A nanobody against the β-sheet face of NapD

The nanobody covered a surface of the Psychromonas chaperone NapD built mostly from β-strands. Isoleucines and valines formed a hydrophobic patch in the middle, bordered by threonines and glutamates, and a strand near the C-terminus mixed aromatic and acidic side chains. All structures and binding effects described here were predicted by computer, and none should be taken as an experimental result.

NapD sequence: MKEEELHVSSLIVHVKSEQILDLTNSIKTMPRAELVTVTEHGKAIVIIEAANQRQIMECIDQINDIDGVVHTSLVYHEFEKSTQNNSEEIQ

Starting nanobody: QVQLVETGGGLVQTGGSLRLSCKASGRAFTVIAYGWFRQAPGKERDFVAKIIVAFSRLTYADSVKGRFTISRDNASNMVYLLMNNLKPEDTAVYYCAALVVLFEDGDIEGIDTYWGQGTQVTVSS

Numbering runs sequentially along each chain, without an antibody scheme. Target residues are marked as NapD's, and all others belong to the nanobody.

In the starting model, Ile32 of CDR1 and Phe55 of CDR2 lay against NapD Ile47, while Val101, Ile108 and Ile111 of CDR3 gathered around NapD Ile45. Lys50 and Arg57 formed salt bridges with NapD Glu80 and Glu49, respectively. Ala33, Phe37, Ala97 and Thr113 surrounded NapD Phe79.

1. Thr30Ile+Ile32Leu, both in CDR1, raised predicted affinity and became the working design. Thr30 had lacked a steady partner, whereas isoleucine rested on NapD Thr37. Leu32 kept the contact with NapD Ile47 and also reached NapD Val36 and Ile45. Broader nonpolar coverage of the sheet probably accounted for the gain, although this step could not apportion it between the substitutions.

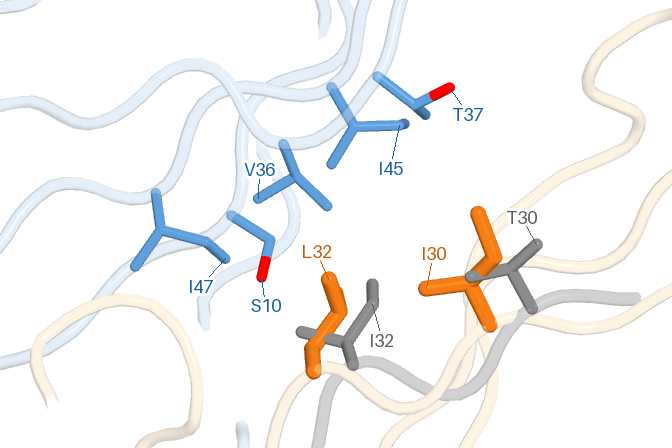
Thr30Ile+Ile32Leu, with old side chains in gray, new ones in orange, and NapD residues, including Val36, Thr37, Ile45 and Ile47, in blue. These views use one predicted model apiece and draw its polar contacts as dashes; the text goes by what most predictions agree on, which may be fewer bonds.

2. Ala33Arg, in CDR1, gave a poorer predicted binder and was set aside. Alanine had sat against NapD Phe79, and arginine instead formed a salt bridge with NapD Glu78. The nanobody shifted, pairing Lys50 with NapD Glu80 but taking Phe37 and Ala97 off NapD Phe79. In this setting, the new charge pairs apparently did not repay the lost packing.

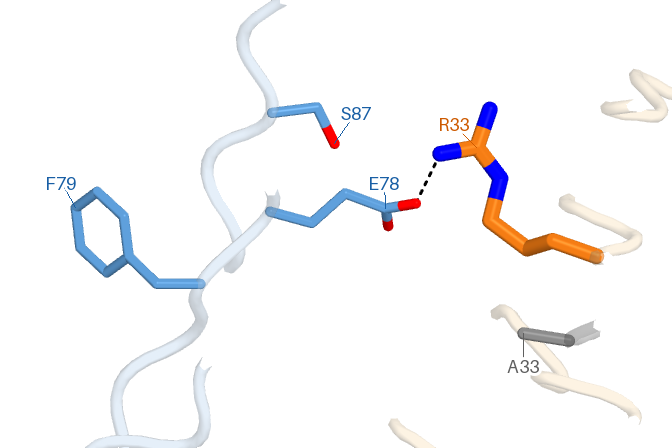
Ala33Arg beside NapD Glu78 and Phe79.

3. Ile30Val, in CDR1, lowered predicted affinity, so isoleucine stayed. Shorter by one carbon, valine lost NapD Thr37 and only grazed NapD Val36. Phe103 settled against NapD Thr37 and Thr39 without making up the difference, which suggested that the reach of isoleucine mattered.

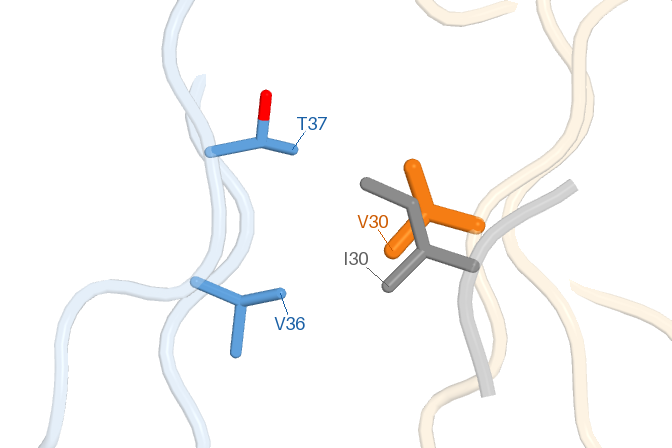
Ile30Val with NapD Val36 and Thr37.

4. Lys50Leu+Phe55Pro, in CDR2, was predicted to be severely damaging. Lys50 gave up its salt bridge, by now with NapD Glu78, for a leucine contact with NapD Phe79. The ring of Phe55 had spanned NapD Ala33, Glu34, Ile47 and Glu49, of which proline retained only Glu34. Neighboring Ala54 and Arg57 lost packing too. Either substitution could have been costly, and neither was kept.

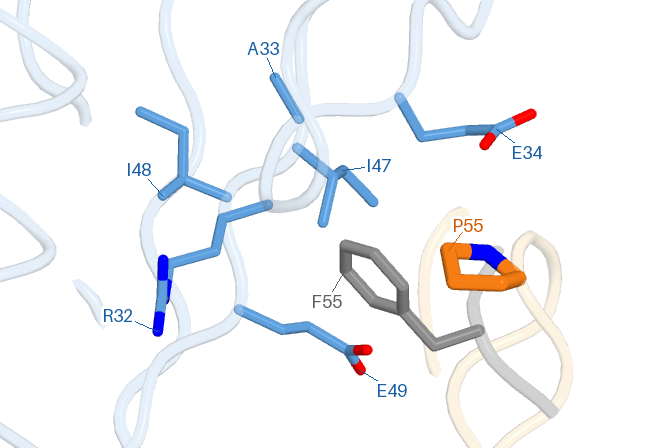
Phe55Pro near NapD Ala33, Glu34, Ile47 and Glu49.

5. With Ile52Lys, in CDR2, predicted affinity was much lower. Isoleucine had rested on NapD Val8, whereas lysine paired with NapD Glu78 and Glu80. The nanobody moved, separating Leu32 from NapD Ile45, and Ala33 and Phe37 from NapD Phe79. Salt bridges must offset the cost of stripping water from their charges, and these seemed a poor exchange for hydrophobic contact. Ile52 remained.

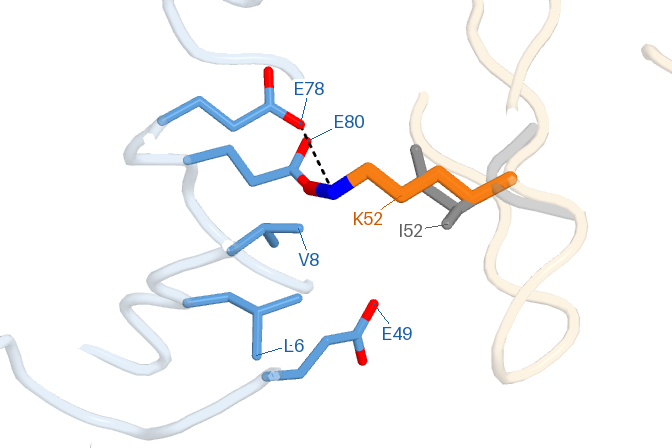
Ile52Lys among NapD Val8, Glu78 and Glu80, with the earlier nanobody superimposed on the new pose.

6. Phe55Ser, in CDR2, was expected to hurt binding and was not adopted. Serine made a hydrogen bond to NapD Glu49, which Ile52 now touched as well, but the ring's broad contact with NapD Ala33, Glu34 and Ile47 was gone. A small polar group apparently could not replace that much buried surface.

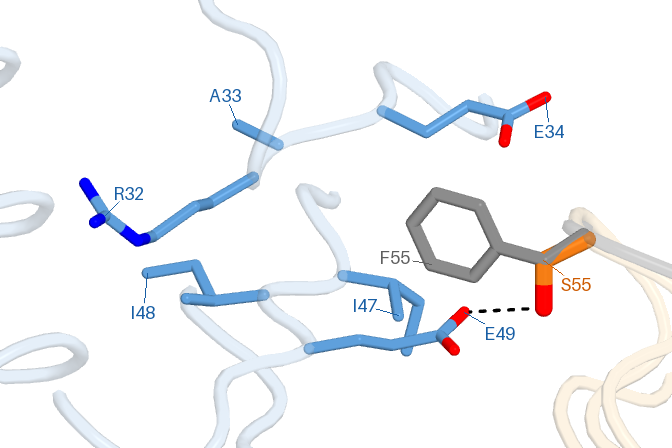
Phe55Ser alongside NapD Ala33, Glu34, Ile47 and Glu49.

7. Ile52Gly+Asp107Glu, in CDR2 and CDR3, produced a far poorer predicted binder and was dropped. Glycine lost the contact with NapD Val8. Glutamate preserved the hydrogen bond to NapD Thr39 and the contact with NapD Lys43, while its other packing moved from NapD His41 to Thr39. Removing the side chain at 52, and perhaps loosening that loop, looked the likelier cause, but neither substitution was tried alone.

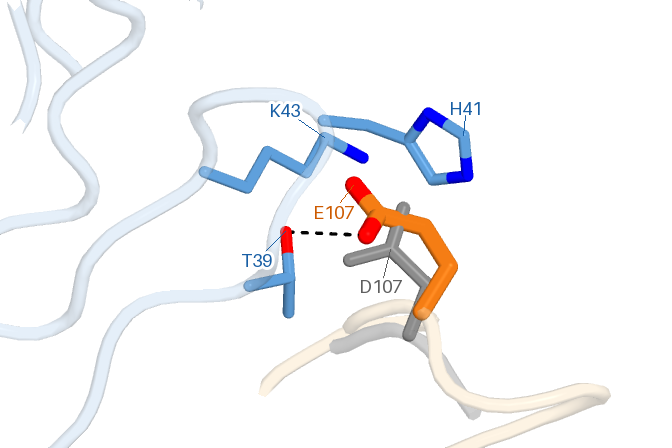
Asp107Glu with NapD Thr39, His41 and Lys43.

8. Ile111Lys, in CDR3, sharply lowered predicted affinity. Isoleucine had lain against NapD Ile45 and Val75. Lysine still touched the valine and hydrogen-bonded to its backbone, but left NapD Ile45. The pose changed, and Leu32 lost NapD Val36 and Ile45. A charge so close to the hydrophobic patch probably disturbed packing across both loops, and Ile111 was retained.

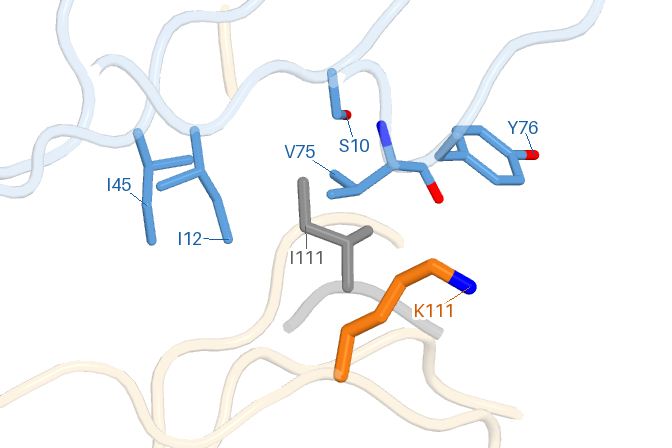
Ile111Lys near NapD Ser10, Ile45 and Val75.

9. Leu32Trp+Ile108Gln, in CDR1 and CDR3, was predicted to be highly damaging and was discarded. Leu32 had covered NapD Val36, Ile45 and Ile47. Ile108 had fitted against NapD Thr39, Lys43, Ala44 and Ile45, with a backbone hydrogen bond to the lysine. The variant could not be placed reliably on the target, so its contacts were unknown. Adding bulk and polarity around the same patch may have been too disruptive.

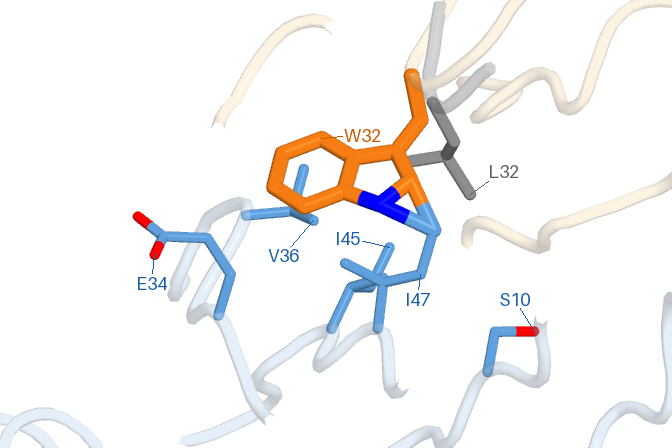
Leu32Trp with NapD Val36, Ile45 and Ile47.

10. Arg57Thr+Thr113Gln, in CDR2 and CDR3, made a better predicted binder, and both entered the working design. Threonine at 57 kept arginine's packing against NapD Leu6 and Glu49, replacing the salt bridge to that glutamate with a hydrogen bond. Thr113 had rested on NapD Phe79, while glutamine only brushed NapD Glu78 and Phe79. These contacts did not readily explain the gain, though they suggested that the salt bridge was dispensable.

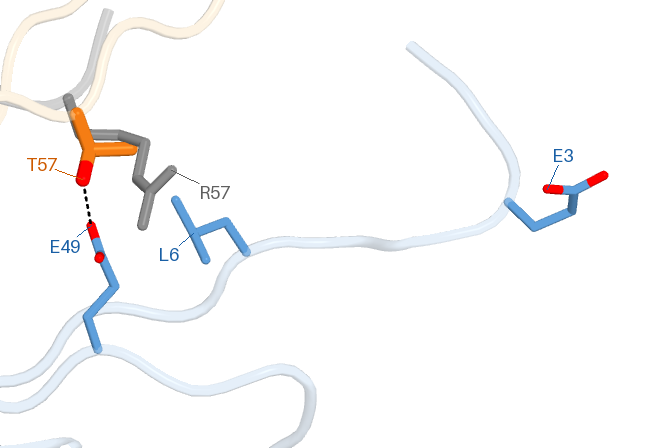
Arg57Thr beside NapD Glu3, Leu6 and Glu49.

11. For Leu32Trp+Ala54His, in CDR1 and CDR2, predicted affinity was lower, and the working design stood. Tryptophan held on to NapD Ile47 but exchanged NapD Val36 and Ile45 for Val8 and Ser10. Histidine added NapD Val36 and Ile47 to alanine's contact with NapD Glu34. The larger pair found new partners, yet possibly fitted the sheet less well than leucine and alanine.

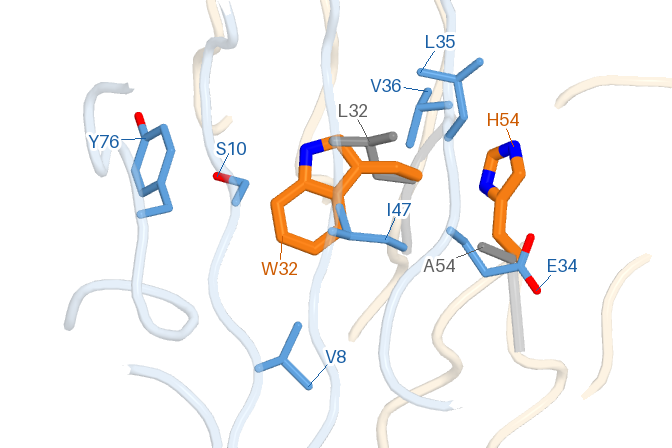
Leu32Trp+Ala54His among NapD Val8, Ser10, Glu34, Val36 and Ile47.

12. Phe103Thr, in CDR3, was expected to hurt and was left out. Phenylalanine had only skimmed NapD Thr37 and Thr39, and threonine made no lasting contact. Elsewhere, Leu32 lost NapD Ile47, and framework Asp62 approached the similarly charged NapD Glu3. The ring may therefore have helped to seat the loops despite its slight direct contact.

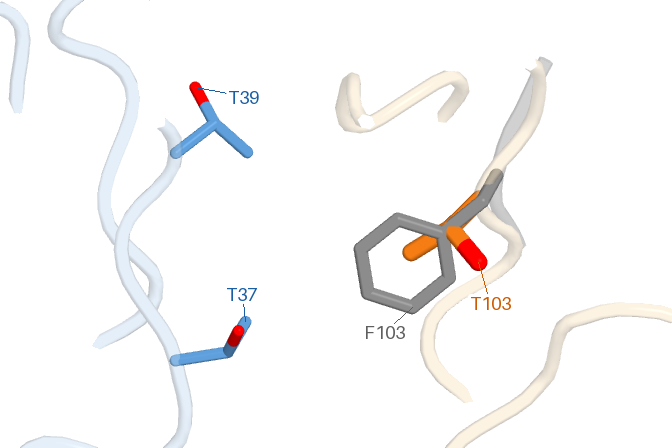
Phe103Thr with NapD Thr37 and Thr39.

13. Leu32Phe+Thr59Leu, in CDR1 and CDR2, yielded a poorer predicted binder and went no further. Leucine at 59 packed against NapD Leu6, which threonine had scarcely reached. Phe32 kept NapD Val36 and Ile47 but traded NapD Ile45 for Ser10, and the nanobody shifted. As in step 11, an aromatic ring at 32 missed NapD Ile45, a plausible cause, though a second substitution was present both times.

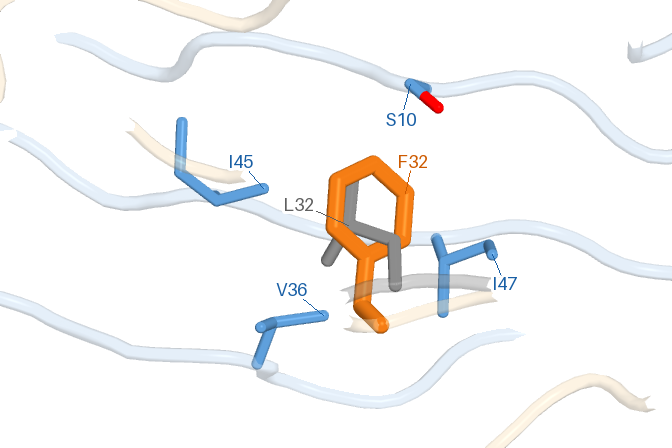
Leu32Phe near NapD Ser10, Val36, Ile45 and Ile47.

14. Gly35Ala+Ile52Leu, in CDR1 and CDR2, lowered predicted affinity and was not carried forward. Alanine firmed up glycine's marginal contact with NapD Phe79, while leucine kept NapD Val8 and added NapD Ile47. Phe55 also gained a backbone hydrogen bond to NapD Glu34. The contacts looked favorable and left the outcome unexplained.

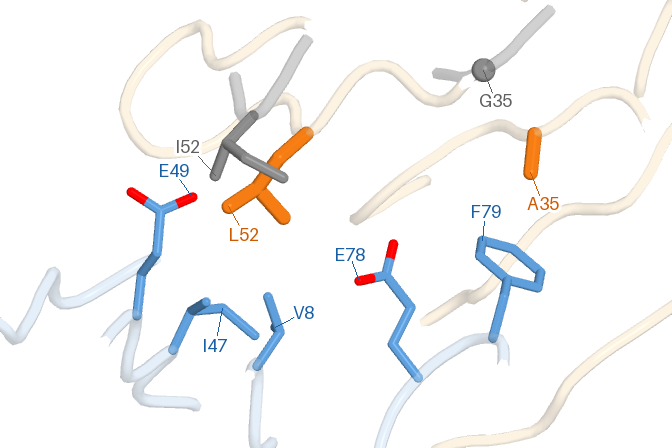
Gly35Ala+Ile52Leu alongside NapD Val8, Ile47 and Phe79.

15. Phe55Pro+Thr57Arg, in CDR2, was expected to hurt badly, and both were rejected. Arginine recovered its salt bridge with NapD Glu49 but lacked threonine's packing on NapD Leu6. Proline again touched only NapD Glu34, where phenylalanine had also covered NapD Arg32, Ala33, Ile47 and Glu49, and Ala54 lost its contact. The resemblance to step 4 suggested that proline both removed useful surface and distorted the loop.

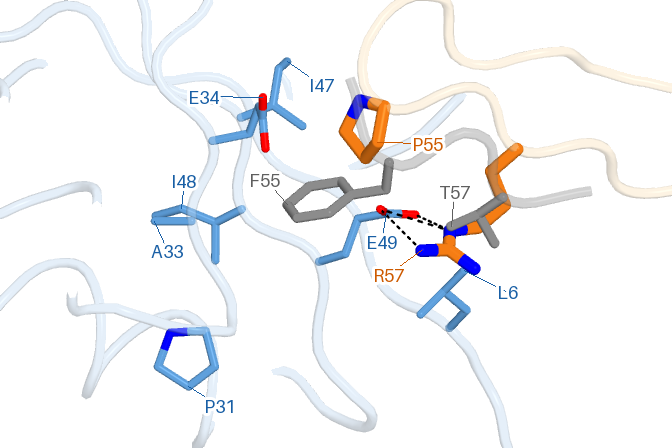
Phe55Pro+Thr57Arg with NapD Leu6, Glu34, Ile47 and Glu49.

16. Val101Ile, in CDR3, was predicted to be damaging, so valine stayed. Isoleucine kept NapD Ile45 and added NapD Val36, and Leu99, Ile111 and Asp112 picked up NapD Tyr76. However, Leu32 came off NapD Ile47 and Leu99 off NapD His77. The extra carbon may have crowded a patch that Leu32 already occupied.

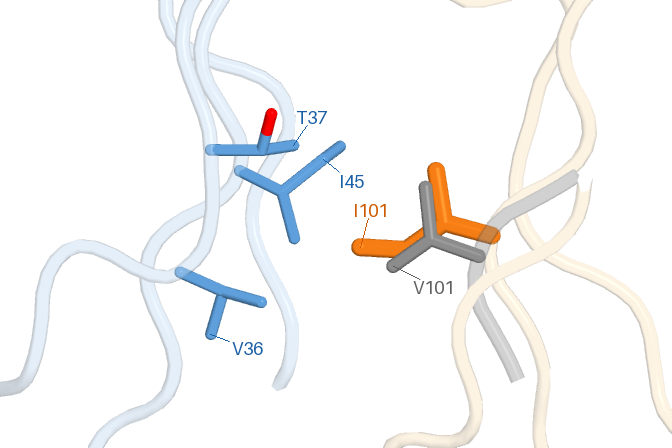
Val101Ile beside NapD Val36, Thr37 and Ile45.

17. Leu32Val+Leu99Ala, in CDR1 and CDR3, gave a much poorer predicted binder and was abandoned. Leu32 had bridged NapD Val36, Ile45 and Ile47, and Leu99 had lain against NapD His77 and Phe79. No dependable binding arrangement emerged for the variant. Shortening both leucines presumably removed too much hydrophobic support, but their separate effects could not be judged.

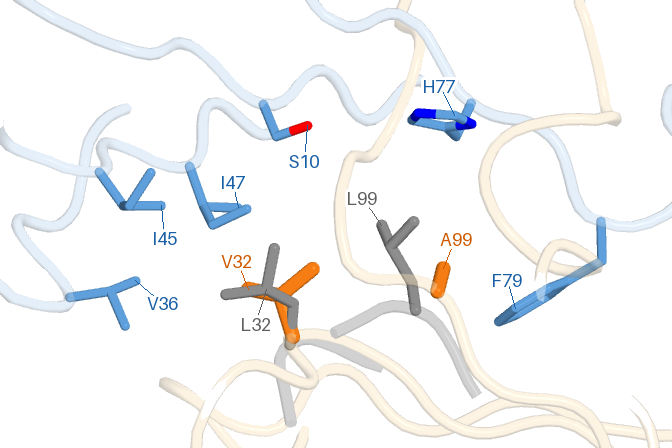
Leu32Val+Leu99Ala overlaid on the earlier design's pose, with NapD Val36, Ile45, Ile47, His77 and Phe79.

18. Ala33Arg, in CDR1, was predicted to be advantageous and joined the working design. In place of alanine's contact with NapD Phe79, arginine made a salt bridge with NapD Glu78 and a hydrogen bond to NapD Tyr76, the latter absent in step 2. Lys50 and Thr59 engaged NapD Glu80, while Phe37 and Leu99 left NapD Phe79. Only Arg57Thr+Thr113Gln distinguished this background from that of step 2, so that pair perhaps allowed the nanobody to accommodate the polar network.

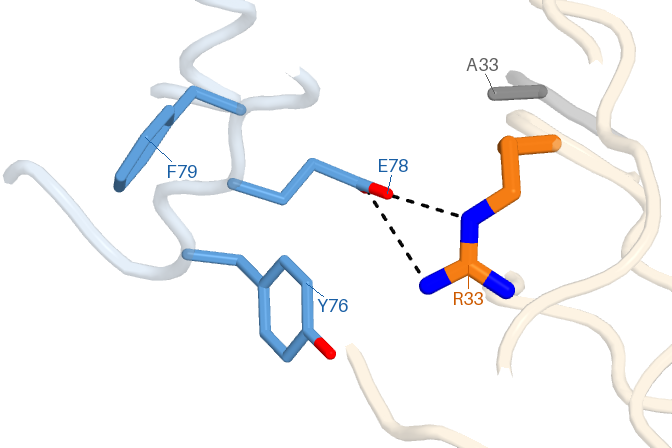
Ala33Arg beside NapD Tyr76, Glu78 and Phe79.

The best design overall came from step 18 and carried Thr30Ile+Ile32Leu+Ala33Arg+Arg57Thr+Thr113Gln. It was a far better predicted binder than the starting nanobody, and its interface was modelled with confidence.

Final nanobody: QVQLVETGGGLVQTGGSLRLSCKASGRAFIVLRYGWFRQAPGKERDFVAKIIVAFSTLTYADSVKGRFTISRDNASNMVYLLMNNLKPEDTAVYYCAALVVLFEDGDIEGIDQYWGQGTQVTVSS

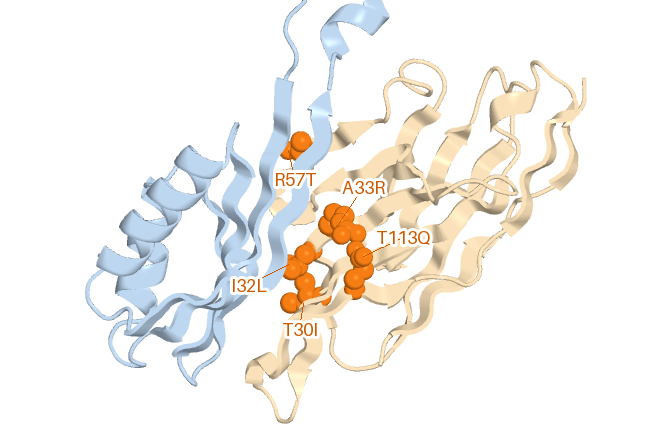
The whole final complex, with NapD in pale blue, the nanobody in pale orange, and side chains that differ from the start as orange spheres.

At the center of the interface, the predictions favored closely fitted aliphatic side chains: Leu32 across NapD Val36, Ile45 and Ile47, with Val101, Ile108 and Ile111 around NapD Ile45. Further out, they favored isoleucine at 30 to reach NapD Thr37, isoleucine at 52 on NapD Val8, and aromatic rings at 55, over NapD Glu34 and Ile47, and at 103, beside NapD Thr37.

Polar groups suited the rim. In the final model, Thr57 hydrogen-bonded to NapD Glu49 and Asp107 to NapD Thr39, while Arg33 and Lys50 met the strand carrying NapD Tyr76, Glu78 and Glu80. Arginine at 33 was favored only once Thr57 and Gln113 were present, so a rejected substitution can merit another try after the background changes.

The predictions argued against lysine at the hydrophobic positions 52 and 111, smaller side chains at 30, 55 or 103, and isoleucine at 101. Every variant with proline at 55 or a replacement for Leu32 also fared worse, although each carried a second substitution. Extra contacts or salt bridges alone did not ensure higher predicted affinity, and the favored designs all kept the central hydrophobic patch covered.